# Design review: a minibinder for a Streptomyces I36 peptidase inhibitor

The target was a Streptomyces protein of peptidase inhibitor family I36, possibly a single domain of it.

Target sequence: MRLRTALSVAAAAAFVIGPTTIAPAQAGQQPALIRGEVCFWPEPNMMGPGGGWCYSGTGYTDVPARIHDHAGSFESRSDDTVYAIDHPRWGGCTYRTIPGRAYDMDWRADDDFGNKIDGVSDSKGDCQPG

Starting binder sequence: SIEKAKEYLKRRYGLEPEGAKPMSENGKPYYLLYITVKGEKAEIRIYIEKDDKGKNLFRISEEDEEELERLAALAQ

Predicted structure:
Amino acid sequence: MRLRTALSVAAAAAFVIGPTTIAPAQAGQQPALIRGEVCFWPEPNMMGPGGGWCYSGTGYTDVPARIHDHAGSFESRSDDTVYAIDHPRWGGCTYRTIPGRAYDMDWRADDDFGNKIDGVSDSKGDCQPG
Amino acid sequence: SIEKAKEYLKRRYGLEPEGAKPMSENGKPYYLLYITVKGEKAEIRIYIEKDDKGKNLFRISEEDEEELERLAALAQ
């Protein structure tokens, strides 16, 4: 039996409780298949309370509170570059480049920027007068 | 690191590589991961790239991502 990971398990949850530890809930679990999105998690290894949050738009978007200054891992399933942004509206705006399809399973250990993230954008020009 | 590369495949695809080694080809470093699923063998490359701040990031080619999705489906 094959199940789509994104939404598949609610009705069939009893059937997937065998030796496989597949959880039906989105929060705090392995991410669904993410196409064209760049996703962030509060903890390393795509884990953490509230689960992941994904950027798929254009322009600047604030990260939700669970990711704000607390991004432990990320994965890009997009071909496009996006920018993680710190202080977008204030002096001292900084950014990090996330190339298409890049990932880091322990971002805050590799780059302190995971402790500073305020938002994500498709343009580093959105490192605004902030 | 090879351990983070294996963890990514485990978390993203539910696959457990049986081996890995560092490689370099045309100046491009990568990890070569060996995977066997129900008798089918595959090799997957995870490239190690520097961003413009000199920090390491990791990438898998689109072709290898498709292969990983196929193997993950086979394993289910």
């Amino acid at each position: 039996m094959r199940l789509r990971t994104a939404l598949s398990v609610a009705a069939a949850a009893a059937f997937v409780i065998g030796p496989t530890t597949i959880a039906p809930a989105q929060a705090g679990q392995q991410p669904a298949l993410i196409r064209g999105e760049v996703c962030f998690w509060p903890e390393p290894n795509m884990m953490g309370p509230g689960g992941g949050w994904c950027y798929s738009g254009t322009g600047y978007t604030d990260v939700p509170a669970r990711i704000h200054d607390h991004a432990g891992s990320f994965e890009s399933r997009s071909d496009d570059t996006v920018y993680a942004i710190d202080h977008p509206r204030w002096g001292g705006c900084t950014y990090r480049t996330i190339p298409g399809r890049a990932y880091d399973m322990d971002w805050r250990a590799d780059d302190d920027f995971g402790n500073k993230i305020d938002g994500v954008s498709d343009s580093k020009g959105d490192c605004q007068p902030g | 690191s090879i351990e983070k590369a294996k963890e990514y495949l485990k978390r993203r695809y539910g696959l457990e590589p049986e081996g890995a080694k560092p490689m370099s080809e045309n100046g491009k470093p990568y990890y070569l991961l060996y995977i066997t699923v129900k008798g089918e063998k595959a090799e997957i490359r995870i490239y190690i790239e520097k961003d413009d701040k000199g920090k390491n990031l990791f990438r898998i080619s689109e072709e290898d991502e498709e292969e990983l999705e196929r193997l993950a489906a086979l394993a289910q």

All structures and changes in binding described here came from computation, not from experiment.

## Charged side chains on the binder's helices

Trial 1, Arg11Asp + Glu69Asp, was predicted to bind worse than the starting sequence, which remained the working design. In binder helix 1, Arg11 had hydrogen-bonded to the target's Gln30 and Asn45 backbone and lain against its Met47 and Met105. In helix 2, Glu69 had formed a salt bridge with target Arg77. The mutant could not be placed reliably, so its contacts were unknown. A short, acidic aspartate probably made a poor substitute for arginine against the methionines, though neither mutation was tested alone.

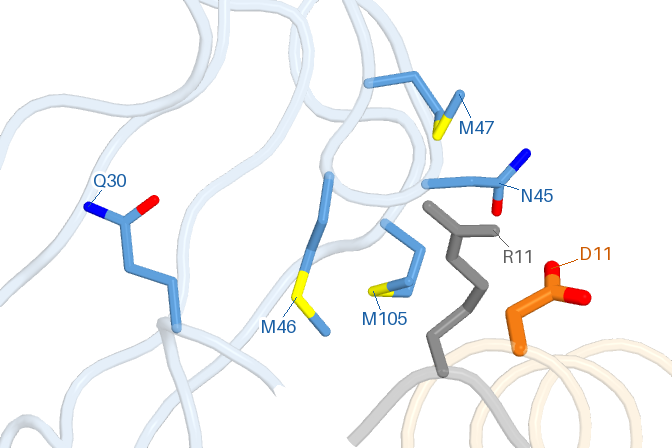
Arg11Asp, with the old side chain in gray, the new one in orange, and target residues Gln30, Asn45, Met46, Met47 and Met105 in blue. These views use one predicted model apiece and draw its polar contacts as dashes; only those that persist from model to model count as bonds in the text.

Trial 2, Arg12Phe + Arg59His, underperformed in silico and was dropped. Arg12 in helix 1 had paired with target Glu75 while sitting near the like charge of target Arg77. Arg59 in binder strand 4 had bonded to the target's Gly100 backbone and touched its Ala102. Both flexible side chains became rigid rings, but without a trustworthy model of the complex, the cause stayed open.

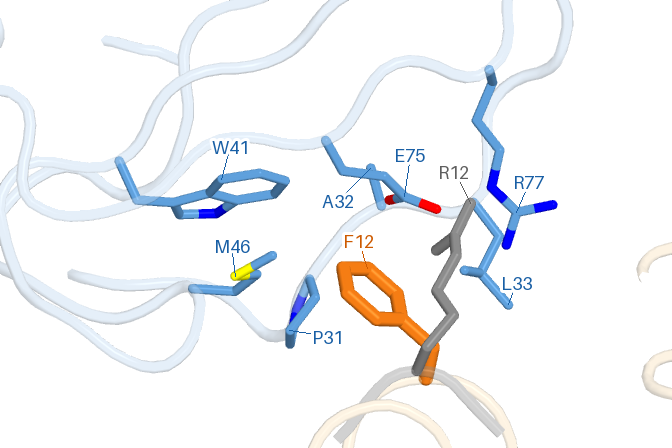
Arg12Phe, shown with target residues including Pro31, Leu33, Met46, Glu75 and Arg77.

In trial 3, Lys53Glu + Glu65Lys came out behind in the prediction and was not kept. The binder's loop residue Lys53 had rested on target Arg96, and Glu65 in helix 2 had made salt bridges with the target's Arg77 and Arg101. No dependable binding mode emerged. Repulsion between the new lysine and those arginines was a plausible cause, although the reversal at position 53 may have contributed.

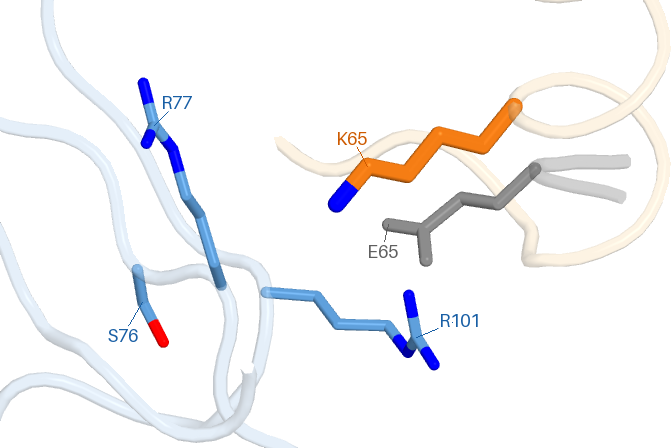
Glu65Lys beside the target's Ser76, Arg77 and Arg101.

Trial 4, Lys4Ala + Gly19Ala, was predicted to be neutral, leaving the working design unchanged. Position 4 in helix 1 gave up a salt bridge with target Asp110 and only grazed target Met105. Position 19 in strand 1 had no lasting contact in either form. Elsewhere, binder Asp51 gained a salt bridge with target Arg96, so the lost pair was apparently either dispensable or compensated.

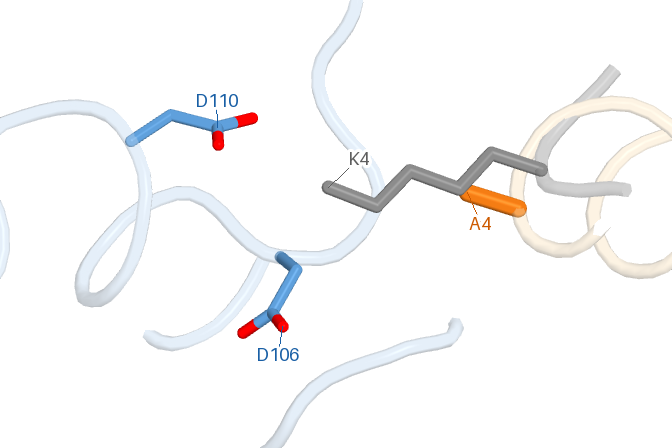
Lys4Ala with the target's Asp106 and Asp110.

## Strand 4 and the helices around it

In trial 5, Arg59Gln was predicted to bind far better and became the working design. Glutamine kept the hydrogen bond to the target's Gly100 backbone and the contact with its Ala102, and added packing against its Arg101. A neutral amide can donate a hydrogen bond without bringing positive charge near an arginine, which may explain the gain. Helix 1 contacts also changed: binder Tyr8 reached target Met46 and binder Arg11 reached target Gln29 and Pro31, while binder Glu7 left target Asn45.

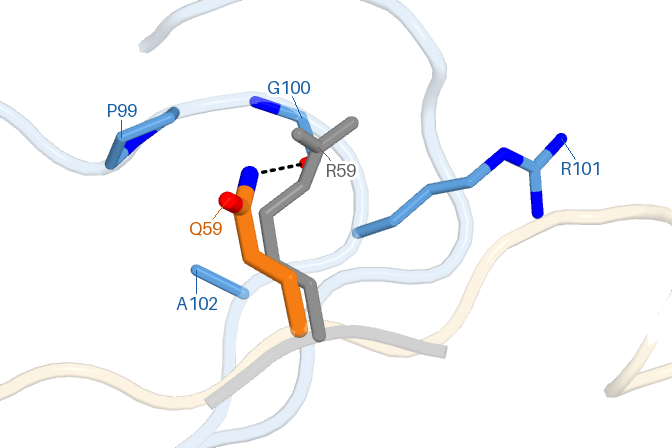
Arg59Gln alongside target residues Pro99, Gly100, Arg101 and Ala102.

Trial 6, Tyr8Phe + Lys55Arg, came out far behind in the prediction and was discarded. In helix 1, phenylalanine still lay against the target's Glu75, Tyr103 and Met105, but lost the hydrogen bond to Glu75 and the contact with Met46. In strand 4, Lys55 had simply touched target Asp111. Arginine added a salt bridge there and a bond to the target's Asp110 backbone, but approached its positively charged Arg96. That repulsion may have outweighed the new bonds, though its effect could not be separated from the change at position 8.

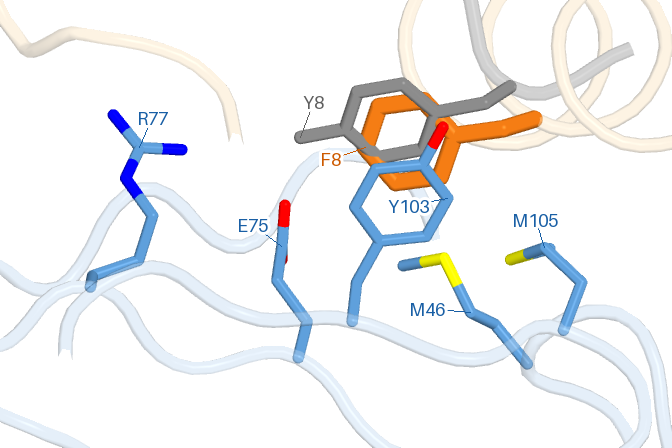
Tyr8Phe among target residues Met46, Glu75, Arg77, Tyr103 and Met105.

Leu57Ala + Glu65Asp, in trial 7, was expected to reduce affinity sharply and was set aside. Leu57 in strand 4 had covered the target's Phe74 and Pro99, whereas alanine scarcely reached Pro99. Binder Asp65 preserved the salt bridges to target Arg77 and Arg101 but no longer packed against Arg77. Since the charge pairs survived, the loss of close packing by the shorter side chains was a reasonable explanation.

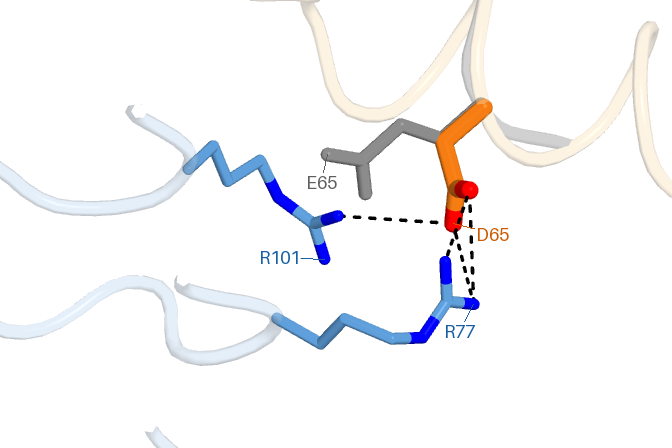
Glu65Asp with target Arg77 and Arg101, the old binder superimposed on the new pose.

## Helix 2 opposite the target's Asp79 and Arg101

Trial 8, Asp51Ala + Glu62Asp, was predicted to be deleterious, so the working design stood. Asp51 in strand 3 had sat near the like-charged target Asp111, and alanine left only a faint contact with target Thr97. In helix 2, Asp62 kept the salt bridge with target Arg101 but lost the packing against it, and remained close to the acidic target Asp79. Shortening this side chain may have cost contact without relieving repulsion, although helix 1 also shed contacts.

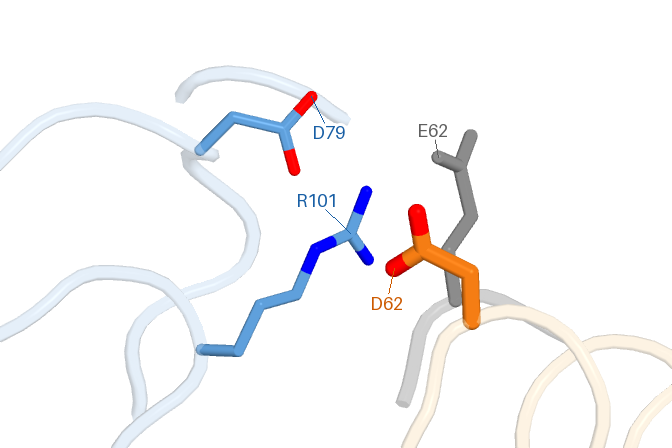
Glu62Asp near the target's Asp79 and Arg101.

Trial 9, Arg12Ala + Glu62Lys, outperformed the working design in silico and replaced it. Binder position 12 lost its salt bridge with target Glu75 and its contacts with the target's Pro31, Ala32 and Leu33. Alanine still touched target Met46, however, and its backbone hydrogen-bonded to target Arg77, previously a like-charged neighbor. Binder Lys62 exchanged the salt bridge with target Arg101 for one with target Asp79 and packed against both. Each mutation removed an existing repulsion, so either could have driven the gain.

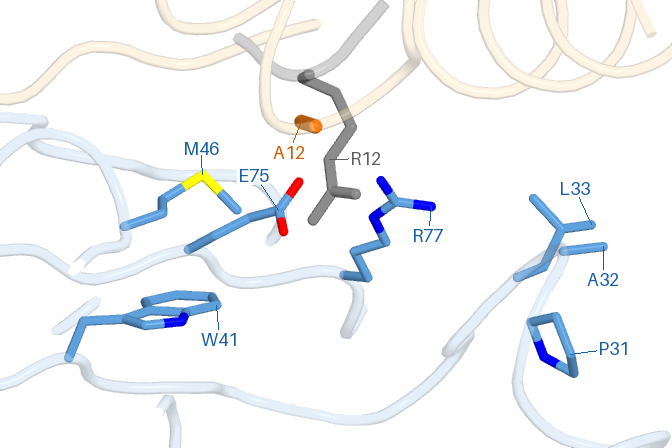
Arg12Ala, shown with target residues including Pro31, Leu33, Met46, Glu75 and Arg77.

## Helix 1 and the target's methionines

In trial 10, Lys4Gln came out level in the prediction and was not adopted. Binder Lys4, which by then hydrogen-bonded to target Asn45, gave way to a glutamine lying against target Met105. Binder Glu7 also reached that methionine. One modest contact seemed to have replaced another.

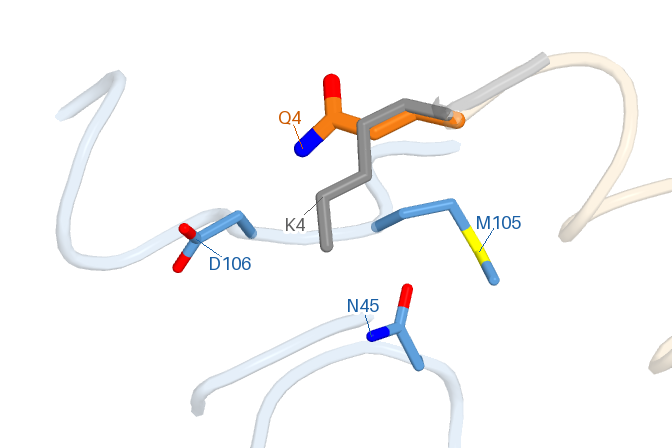
Lys4Gln with target residues Asn45, Met105 and Asp106.

Trial 11, Arg11Lys + Ile46Leu, was predicted to bind far worse and went no further. Lysine kept the positive charge and the contact with target Met105, but lost the target's Asn45 backbone and Met47. In strand 3, Ile46 had packed against target Tyr103, which leucine hardly met. Both mutations were conservative, suggesting that exact shape mattered at one or both sites: arginine offers a flat, hydrogen-bonding tip, and isoleucine branches closer to the backbone than leucine.

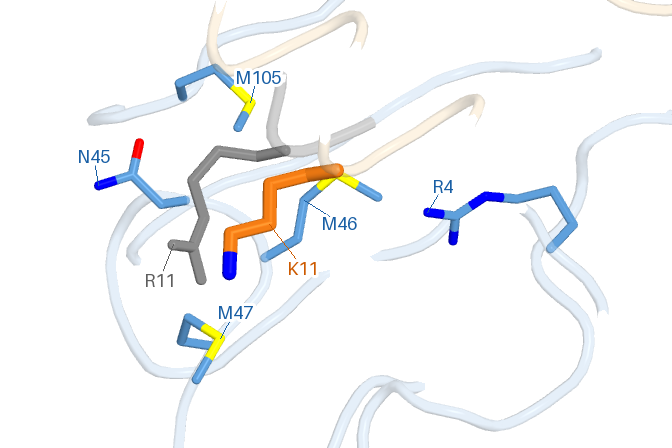
Arg11Lys with the target's Arg4, Asn45, Met46, Met47 and Met105.

With Lys4Leu + Glu69Ile in trial 12, predicted binding was about the same, and neither mutation was kept. Leu4 lost the hydrogen bond to target Asn45 and merely brushed that residue and target Met105. In helix 2, Ile69 gave up a salt bridge, by then with target Arg35, for a marginal contact with target Arg77. Neither polar interaction appeared essential.

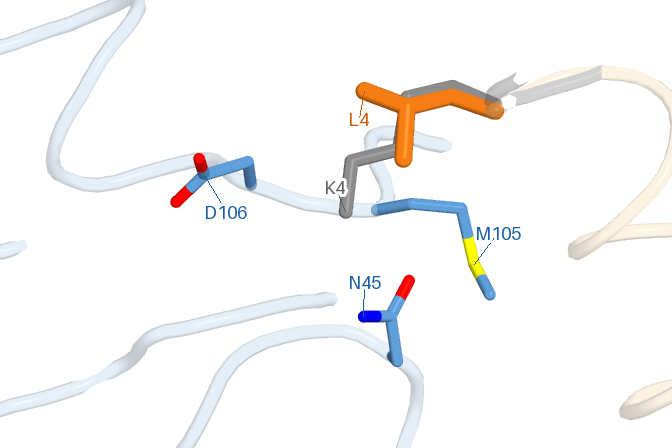
Lys4Leu with target Asn45, Met105 and Asp106, the old binder overlaid on the new pose.

Trial 13, Glu7Ala + Ala12Ile, underperformed in silico and was dropped. Binder position 7 lost its packing on target Asn45 and only skimmed target Met105. Ile12 kept target Met46 and added the target's Pro31 and Leu33, but lost the backbone hydrogen bond to its Arg77. The salt bridge between binder Asp51 and target Arg96 also disappeared. The added nonpolar contact apparently did not repay these losses.

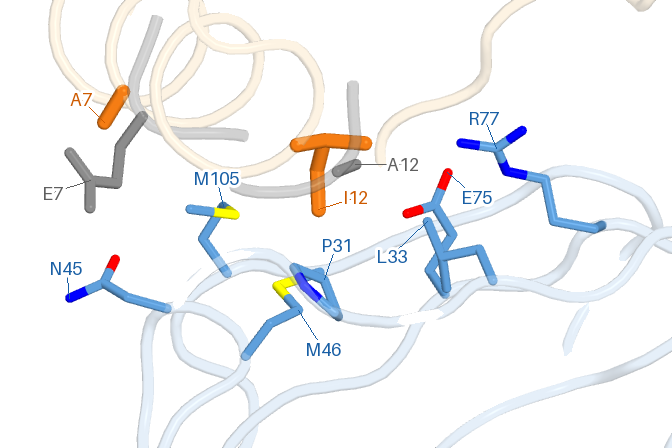
Glu7Ala + Ala12Ile among target residues including Pro31, Leu33, Asn45, Met46, Arg77 and Met105.

Tyr8Val, in trial 14, was predicted to be neutral, and tyrosine stayed. Valine lost the hydrogen bond and packing with target Glu75 but still met the target's Tyr103 and Met105. The binder's Tyr13 and Ile60 gained contacts with target Tyr103 as its Ile46 lost one. The tyrosine hydroxyl thus seemed dispensable in this background, a reason not to blame trial 6 on its removal alone.

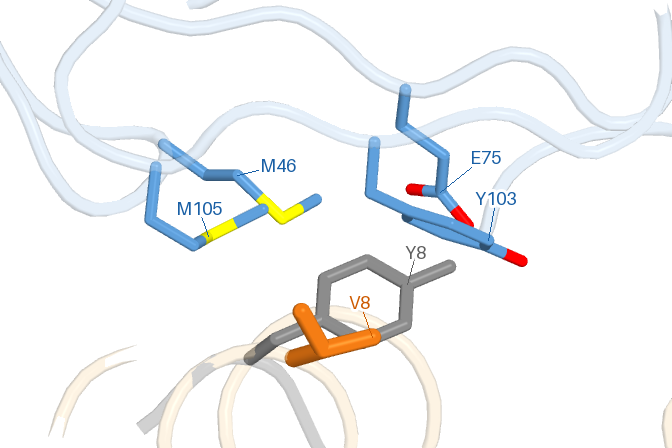
Tyr8Val with target residues Met46, Glu75, Tyr103 and Met105.

Trial 15, Lys4Leu alone, was expected to leave affinity essentially unchanged and was not retained. The hydrogen bond to target Asn45 gave way to glancing contacts with the target's Asn45, Met105 and Asp106. Together with the alanine and glutamine variants, this suggested that binder position 4 contributed little.

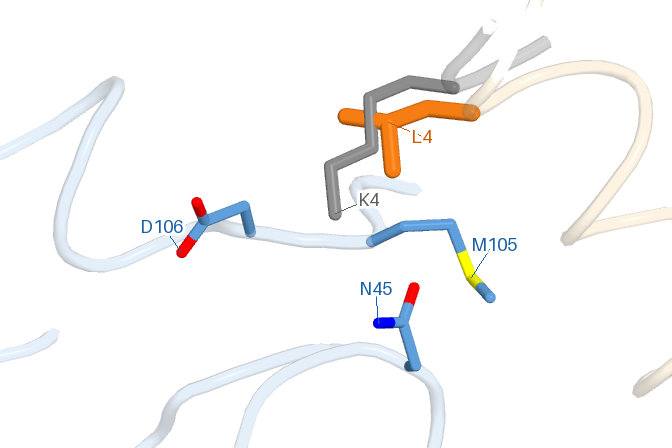
Lys4Leu beside the target's Asn45, Met105 and Asp106.

## Strand 3 and its adjoining loop

Trial 16, Asp51Asn + Asp52Glu, came out ahead in the prediction and became the working design. Binder Asp51 had paired with target Arg96 but sat near the like charge of target Asp111. Asparagine packed against the former and hydrogen-bonded to the latter. In the loop, the longer Glu52 kept a hydrogen bond to target Thr97, added one to its backbone, and lay against the target's Arg96 and Thr97. Relieved repulsion and longer reach were both plausible contributors.

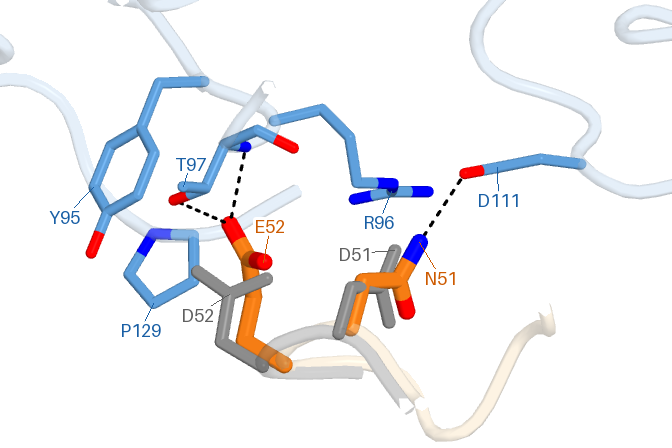
Asp51Asn + Asp52Glu with target residues Tyr95, Arg96, Thr97, Asp111 and Pro129.

## The interface as a whole

The best design carried Arg12Ala + Asp51Asn + Asp52Glu + Arg59Gln + Glu62Lys. It was predicted to bind far better than the start, and its interface was modelled with confidence.

Final binder sequence: SIEKAKEYLKRAYGLEPEGAKPMSENGKPYYLLYITVKGEKAEIRIYIEKNEKGKNLFQISKEDEEELERLAALAQ

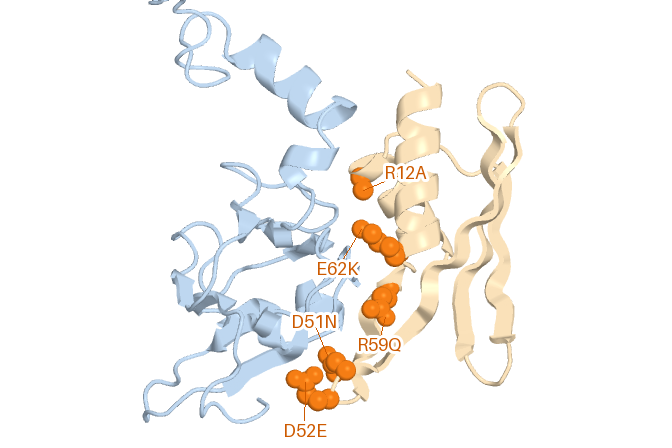
The final complex, with the target in pale blue, the binder in pale orange and the side chains that differ from the start as orange spheres.

The predictions favored a binder whose strand 4 paired with the target backbone, Phe58 with target Tyr103 and Ile60 with target Arg101. On that strand, a neutral glutamine at 59 was the only gain traced to a single mutation. Paired trials supported keeping the binder's nonpolar Leu57 against target Pro99 and Ile46 against target Tyr103. In helix 1, they pointed to arginine at 11, for the target's Asn45 backbone and methionines, and to a small residue at 12. Position 8 accepted tyrosine or valine against target Tyr103 and Met105, while position 4 tolerated every replacement tried.

Around this core, the favored designs matched the target's local charges and hydrogen-bonding groups: lysine at binder position 62 by target Asp79, an amide at 51 between target Arg96 and Asp111, glutamate at 52 by target Thr97, and glutamate retained at 65 by target Arg101. Although mostly drawn from paired mutations, the predictions argued against shortening well-packed side chains, treating similar residues as interchangeable at 11 and 46, and crowding the target's arginines with positive charge, as with arginine at 55 or 59 or lysine at 65.